# Minibinder variants against ribosomal protein uL29

The target was large ribosomal subunit protein uL29 from Gammaproteobacteria.

Target sequence: MRAQELRDKEVAELKELLKKTQREQFNLRMQRASGLVASPAAFKTVGREVARIKTILNEKQTQAES

Starting binder, an 88-residue minibinder: SEAEKAELRESIKKDKAFLKATKALIKQVRRKLRKVRRALRKGKGLSGKQRKKLKKLRKMLKQTLRDTKGDARDARVDIRENREELAQ

This is the structural model for those sequences.
Amino acid sequence: MRAQELRDKEVAELKELLKKTQREQFNLRMQRASGLVASPAAFKTVGREVARIKTILNEKQTQAES
Amino acid sequence: SEAEKAELRESIKKDKAFLKATKALIKQVRRKLRKVRRALRKGKGLSGKQRKKLKKLRKMLKQTLRDTKGDARDARVDIRENREELAQ
Repeated sequence: MRAQELRDKEVAELKELLKKTQREQFNLRMQRASGLVASPAAFKTVGREVARIKTILNEKQTQAES
Repeated sequence: SEAEKAELRESIKKDKAFLKATKALIKQVRRKLRKVRRALRKGKGLSGKQRKKLKKLRKMLKQTLRDTKGDARDARVDIRENREELAQ
């Protein structure tokens, strides 16, 4: 998901999306630990999404405090 | 509202199932990590490539363990917060 699409979301919606995305990241870890082939591209995509959501959440919370 | 309480209860239910899954993965990863550590200690006959591969696996398992413990902590916090919201 692009950064602008994330910035248009409310804090509560971003927190739910972060939780959902982190659960997907866990599923990939579980697949890898169980010997299943997990896509390296999927790991990168999910990791970038988690980082992007965290960055935008921090931006929104900092702007609200200003 | 009753709709908001139903969402909180469903979220708690999902978080509890996830917490159970994280605990199971932690146990699995710890078992694999012990095996990898043993192989590195008792690794008579390991080539340099085999040793490097085992060290890379050890690093990945240690990272997985840290991240999964974090996931468990976050789930427990989310459960606590949702229970507090239900009690209001």

Binding was never measured; every structure and outcome here came from computational prediction.

## S11I, L25H, Q28Y

The first variant changed binder helix 1: S to I at position 11, L to H at 25 and Q to Y at 28. S11 had hydrogen-bonded to target K19, L25 had packed against target F26 and M30, and Q28 had hydrogen-bonded to the backbone of target A33.

This variant was predicted to be a far weaker binder than the starting design, which remained the working design. It had no reliable pose. Polar histidine may have suited the hydrophobic patch poorly.

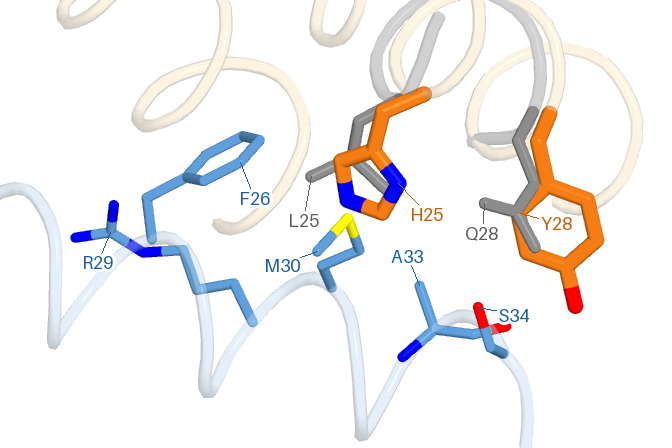
L25H and Q28Y overlaid on the earlier pose near target F26, M30 and A33, with old side chains gray, new ones orange and target residues blue. Only one of the repeated predictions is pictured each time, with dashes for its possible hydrogen bonds; some don't hold up in repeat predictions, and the text doesn't count them.

## D15S, L25F, D71E

The mutations were D to S at position 15, L to F at 25 and, in helix 2, D to E at 71. D15 had formed salt bridges with target K19 and R23, and D71 with target R29; L25 lay against target F26 and M30.

The predicted verdict for binding was essentially no change, and the working design stayed. F25 extended its packing to target R29 and A33, and E71 kept the salt bridge, but S15 only hydrogen-bonded to target R23. Binder A21 and T64 lost their packing and hydrogen bond, respectively. Gains and losses may have cancelled.

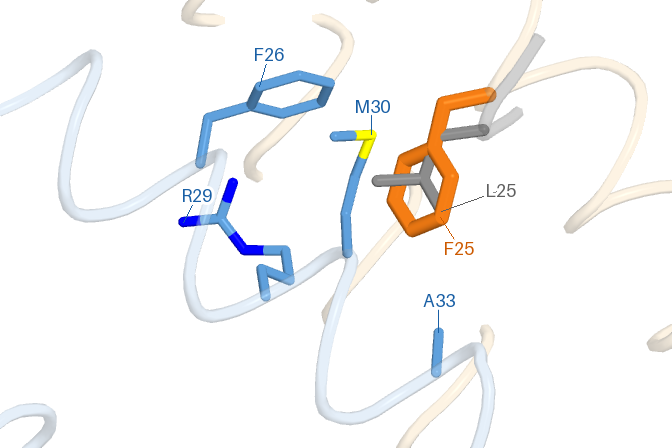
L25F beside target F26, R29, M30 and A33.

## Q28L, D67E, D71T

This variant changed Q to L at position 28, D to E at 67 and D to T at 71. Q28 had bonded to the target A33 backbone, and both aspartates had paired with target R29.

The target was expected to find it a looser partner, so it was dropped. L28 only grazed the target, and T71 offered R29 just a hydrogen bond. These losses perhaps outweighed new salt bridges from E67 to target R32 and from binder D74 to target K54.

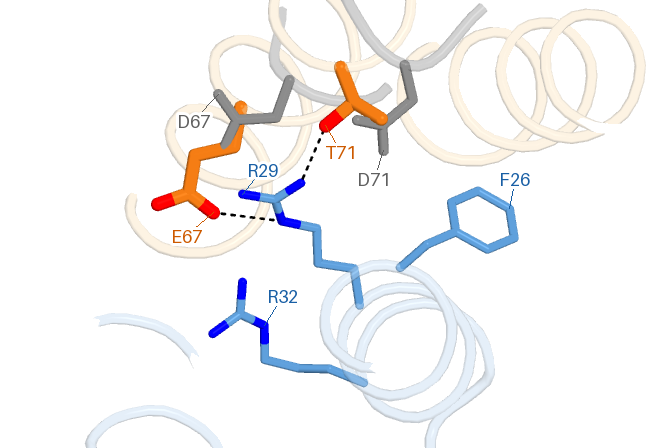
D67E and D71T near target F26, R29 and R32.

## K32Y, T64Q, D67H, D71Y

The mutations were K to Y at position 32, T to Q at 64, D to H at 67 and D to Y at 71. K32 had hydrogen-bonded to the target A33 backbone and T64 to target R32, while T64 and both aspartates surrounded target R29.

The variant was modelled as a much weaker binder, had no dependable pose and was discarded. Removing both acids probably left target R29 without a countercharge.

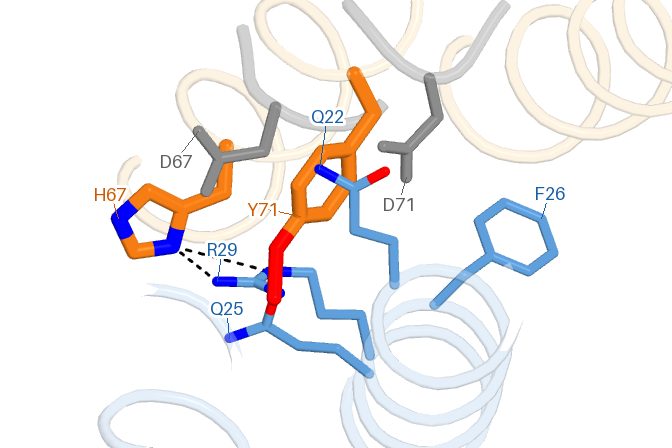
D71Y and D67H near target Q25, F26 and R29.

## K14R, L25F, K42E, L57R

This variant changed K to R at position 14, L to F at 25, K to E at 42 and L to R at 57. K14 had brushed target R23, L25 had packed against target F26 and M30, and the others had no stable target contact.

The predicted verdict was improvement, and this became the working design. F25 again covered target F26, R29, M30 and A33. R57 hydrogen-bonded to the target A33 backbone, while binder K32 lost that bond. R14 sat near the like-charged target K19, and E42 stayed clear of the target. The broader aromatic packing plausibly helped, this time with D15 intact, but no variant isolated it.

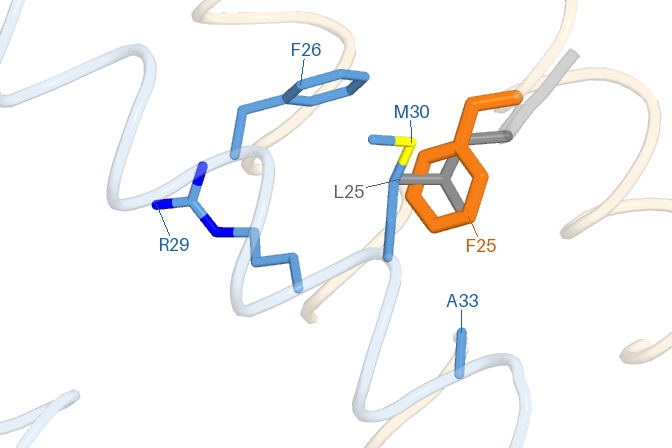
L25F with target F26, R29, M30 and A33.

## S11W, R57L, M60L

The mutations were S to W at position 11, R to L at 57 and M to L at 60. S11 had bonded to target K19, R57 to the target A33 backbone, and M60 had rested against target R32.

The target was predicted to find this a far looser partner, and it was set aside. No credible pose emerged. Leucine could not supply the side-chain hydrogen bond of R57, and tryptophan may have been too bulky.

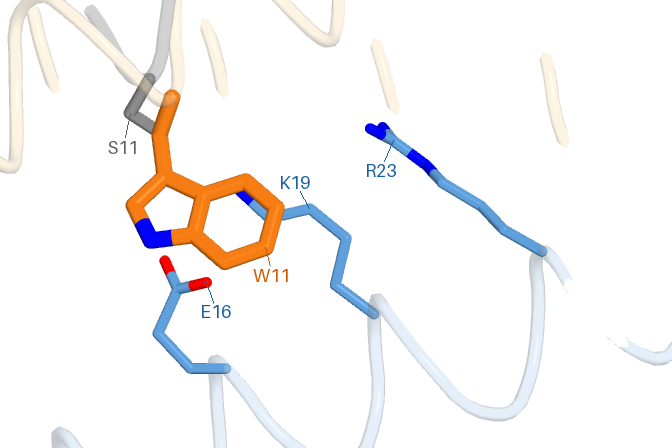
S11W overlaid on the earlier pose near target E16, K19 and R23.

## D15K, F18L, D71Y, D74F

This variant changed D to K at position 15, F to L at 18, D to Y at 71 and D to F at 74. D15 had paired with target K19 and R23, and D71 with target R29. F18 had packed against target R23 and F26, and D74 had grazed target Q22.

It was computed to be a much weaker binder, lacked a reliable pose and was dropped. Removing three acids and adding a lysine probably clashed with this basic surface.

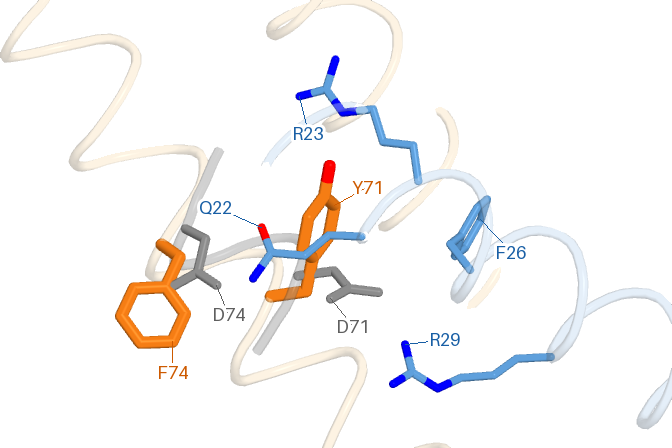
D71Y and D74F overlaid on the earlier pose near target Q22, F26 and R29.

## R14P, F18W, Q28L, K32E

The mutations were R to P at position 14, F to W at 18, Q to L at 28 and K to E at 32. R14 had been near target K19, and F18 against target R23 and F26. Q28 and K32 had lightly touched target S34 and A33, respectively.

The predicted verdict was severe impairment, and the working design stood. W18 added packing against target Q22, but L28 and E32 made no lasting contact. Binder T68 lost its packing against target F26, and binder D78 its salt bridge to target K19. P14, which only brushed target R23, may have distorted helix 1.

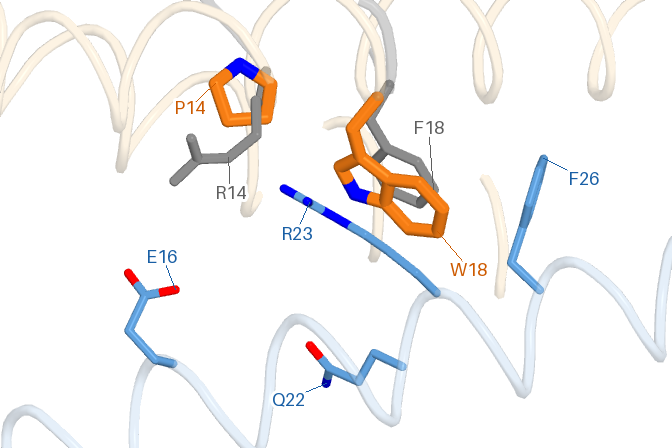
F18W and R14P near target Q22, R23 and F26.

## S11G, D15V, A21G

This variant changed S to G at position 11, D to V at 15 and A to G at 21. S11 had bonded to target K19, D15 had paired with target K19 and R23, and A21 had grazed target F26.

The target was expected to find it a much looser partner, and it was not kept. Its pose was unresolved. The glycines may have destabilized helix 1, and valine offered the basic residues no polar partner.

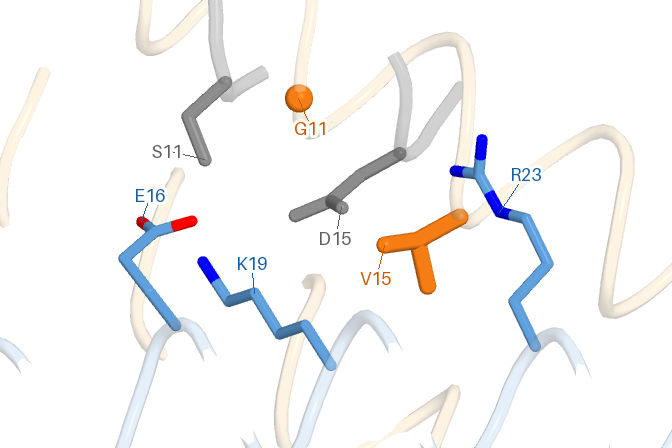
D15V and S11G near target E16, K19 and R23.

## T22Q, A75S, D78N

The mutations were T to Q at position 22, A to S at 75 and D to N at 78. T22 had packed against target F26, A75 had brushed target R23, and D78 had paired with target K19.

This variant was predicted to be a stronger binder and became the working design. Binder Q22 still packed against target F26, S75 made no stable contact, and N78 gave up the salt bridge. Elsewhere, binder K32 packed against target A33 and binder D74 paired with target K54. The mutated residues' own contacts did not explain the gain.

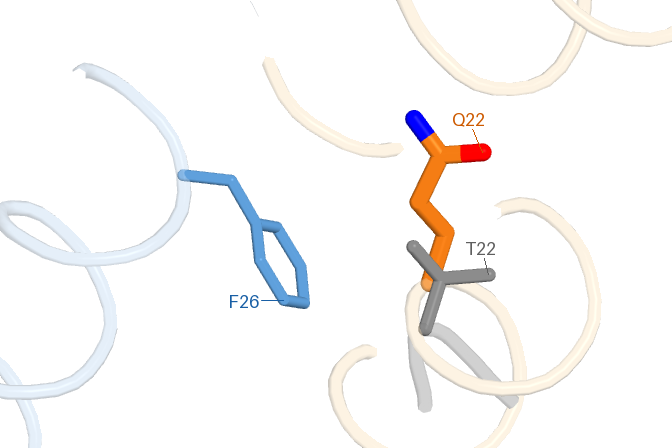
T22Q beside target F26.

## R14K, F18R, D67W, D71E

This variant changed R to K at position 14, F to R at 18, D to W at 67 and D to E at 71. R14 had grazed target R23, F18 had packed against target R23 and F26, and both aspartates had paired with target R29.

The computed verdict was heavy impairment, with no trustworthy pose, and the variant was dropped. E71 had been tolerated earlier, so the likelier causes were a positive charge facing target R23 and the loss of the acid at 67.

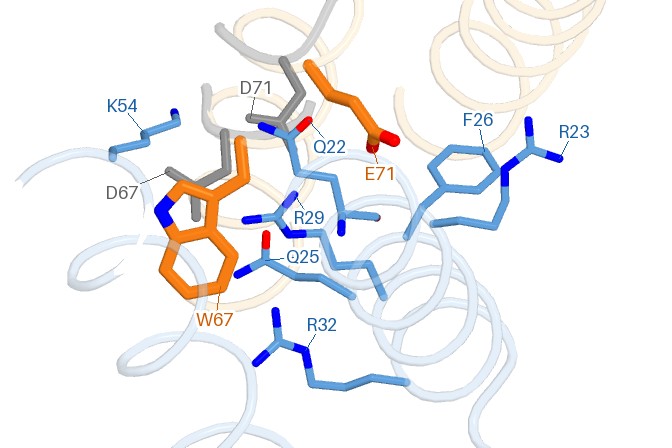
D71E and D67W overlaid on the earlier pose near target F26, R29 and R32.

## A21V, F25Y, D67A

The mutations were A to V at position 21, F to Y at 25 and D to A at 67. A21 had packed against target F26, F25 had covered the patch around target M30, and D67 had paired with target R29.

The target was predicted to find this a far looser partner, so it was discarded. No reliable pose was found. Alanine removed a charge partner for target R29, and the larger residues may have crowded target F26.

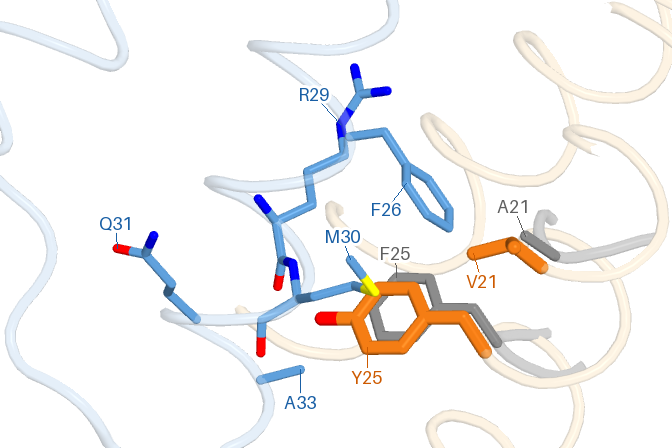
F25Y and A21V overlaid on the earlier pose near target F26, M30 and A33.

## F25W, M60R, D71S

This variant changed F to W at position 25, M to R at 60 and D to S at 71. F25 had covered target F26, R29, M30 and A33, M60 had lain against target R32, and D71 had paired with target R29.

It was modelled as a much weaker binder, with no settled pose, and was not kept. Adding an arginine beside target R32 while removing an acid probably worsened the charge match, and tryptophan may not have fitted.

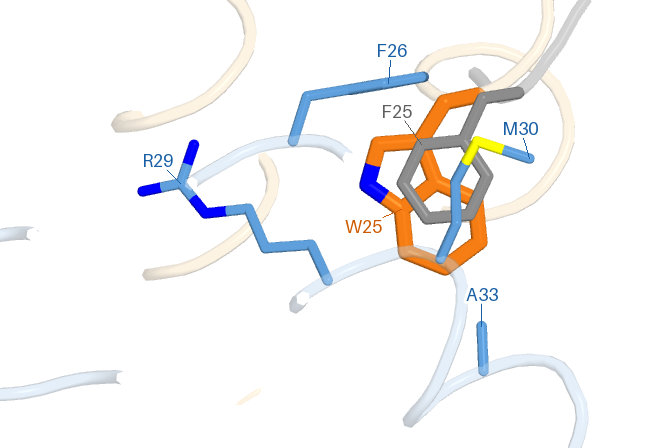
F25W near target F26, R29, M30 and A33.

## S11A, D74E, S75N

The mutations were S to A at position 11, D to E at 74 and S to N at 75. S11 had bonded to target K19, D74 had paired with target K54, and S75 had no stable contact.

The predicted verdict was improvement, and this became the working design. E74 kept the salt bridge and added a hydrogen bond to target Q22, plausibly through its longer reach. Binder R14 paired with target E16, though it also approached the like-charged target R23. N75 made no lasting contact, and A11 only brushed target K19, suggesting that the serine's bond was dispensable.

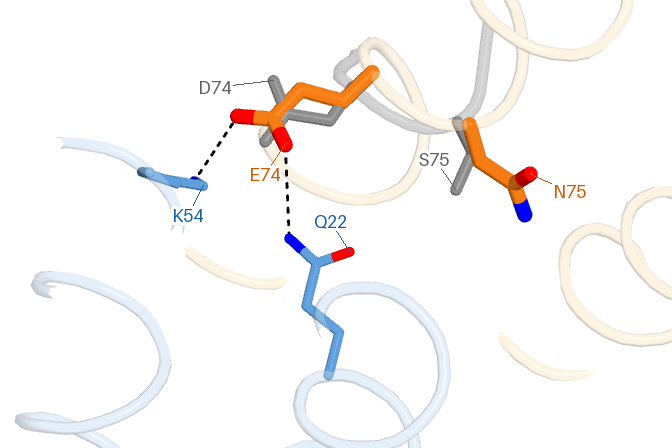
D74E and S75N near target Q22 and K54.

## Q63E, T68V, R83Q

This variant changed Q to E at position 63, T to V at 68 and R to Q at 83. Only T68 had touched the target, lightly, at F26 and R29.

The target was expected to find it a largely unchanged partner, and the working design stayed. V68 packed against target F26, but binder E74 lost its bond to target Q22, perhaps an even trade. E63 and Q83 made no stable contact.

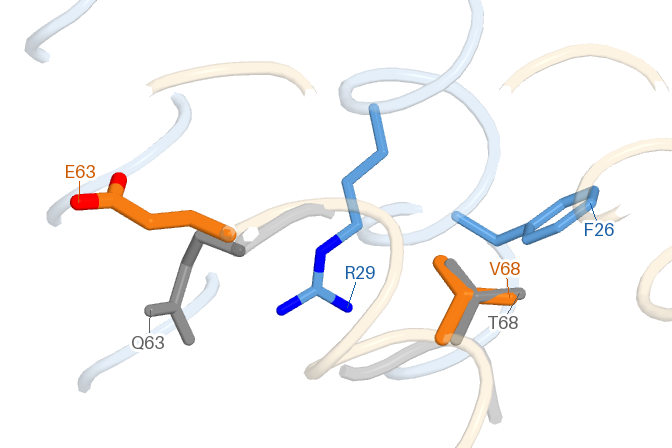
T68V and Q63E near target F26 and R29.

## D15T, Q22S, E74Y

The mutations were D to T at position 15, Q to S at 22 and E to Y at 74. D15 had paired with target K19, binder Q22 had packed against target F26, and E74 had engaged target Q22 and K54.

This variant was predicted to be a far weaker binder and was dropped. All three new residues merely grazed the target. A new hydrogen bond from binder N75 to target K19 apparently could not replace the lost salt bridges and packing.

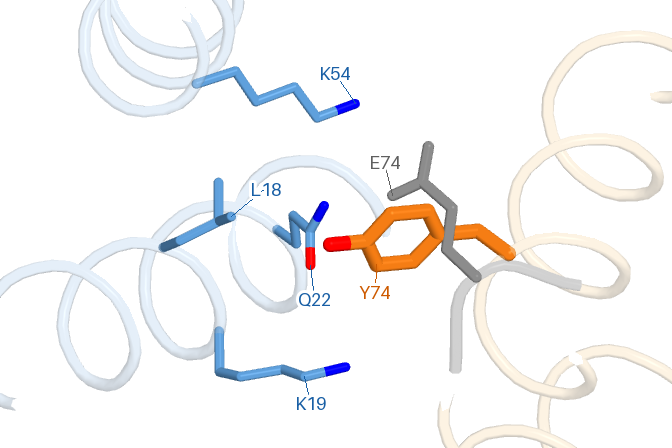
E74Y near target L18, K19, Q22 and K54.

## Final design

The best design carried S11A, K14R, T22Q, L25F, K42E, L57R, D74E, A75N and D78N. It was predicted to bind far better than the start, with a confidently modelled interface.

Final sequence: SEAEKAELREAIKRDKAFLKAQKAFIKQVRRKLRKVRRALREGKGLSGKQRKKLKKRRKMLKQTLRDTKGDARENRVNIRENREELAQ

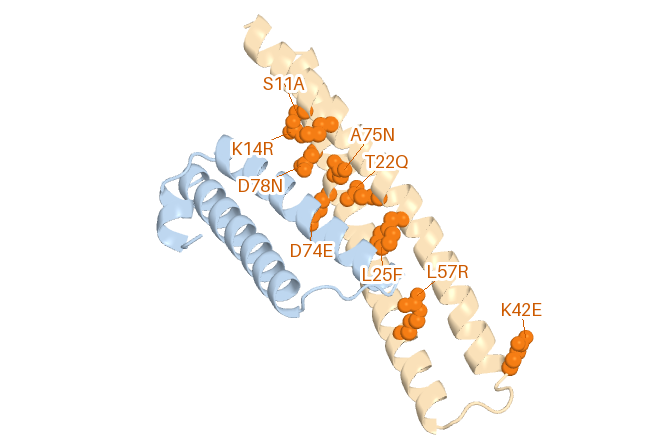
The final complex, with the target pale blue, the binder pale orange and side chains that differ from the start as orange spheres.

## What the predictions favored

The predictions favored a hydrophobic center on target F26, M30 and A33, covered by phenylalanines at binder positions 18 and 25 with support from A21 and Q22. Binder M60, L61 and K32 packed around target A33, and binder R57 hydrogen-bonded to its backbone.

Around that center they favored acids facing the target's basic residues: binder D67 and D71 at R29, D15 at K19, and E74 at K54. Binder R14 paired with target E16. Not every polar contact was needed, since the side chains at binder positions 11 and 78 lost theirs in improved variants.

Mutations always came in groups, so single-position preferences remained inferences. The predictions disfavored variants that removed the acid at binder position 67 or 71, replaced F18 or F25, added positive charge at 15, 18 or 60, put bulky residues at 11 or 74, or introduced proline or glycine into helix 1.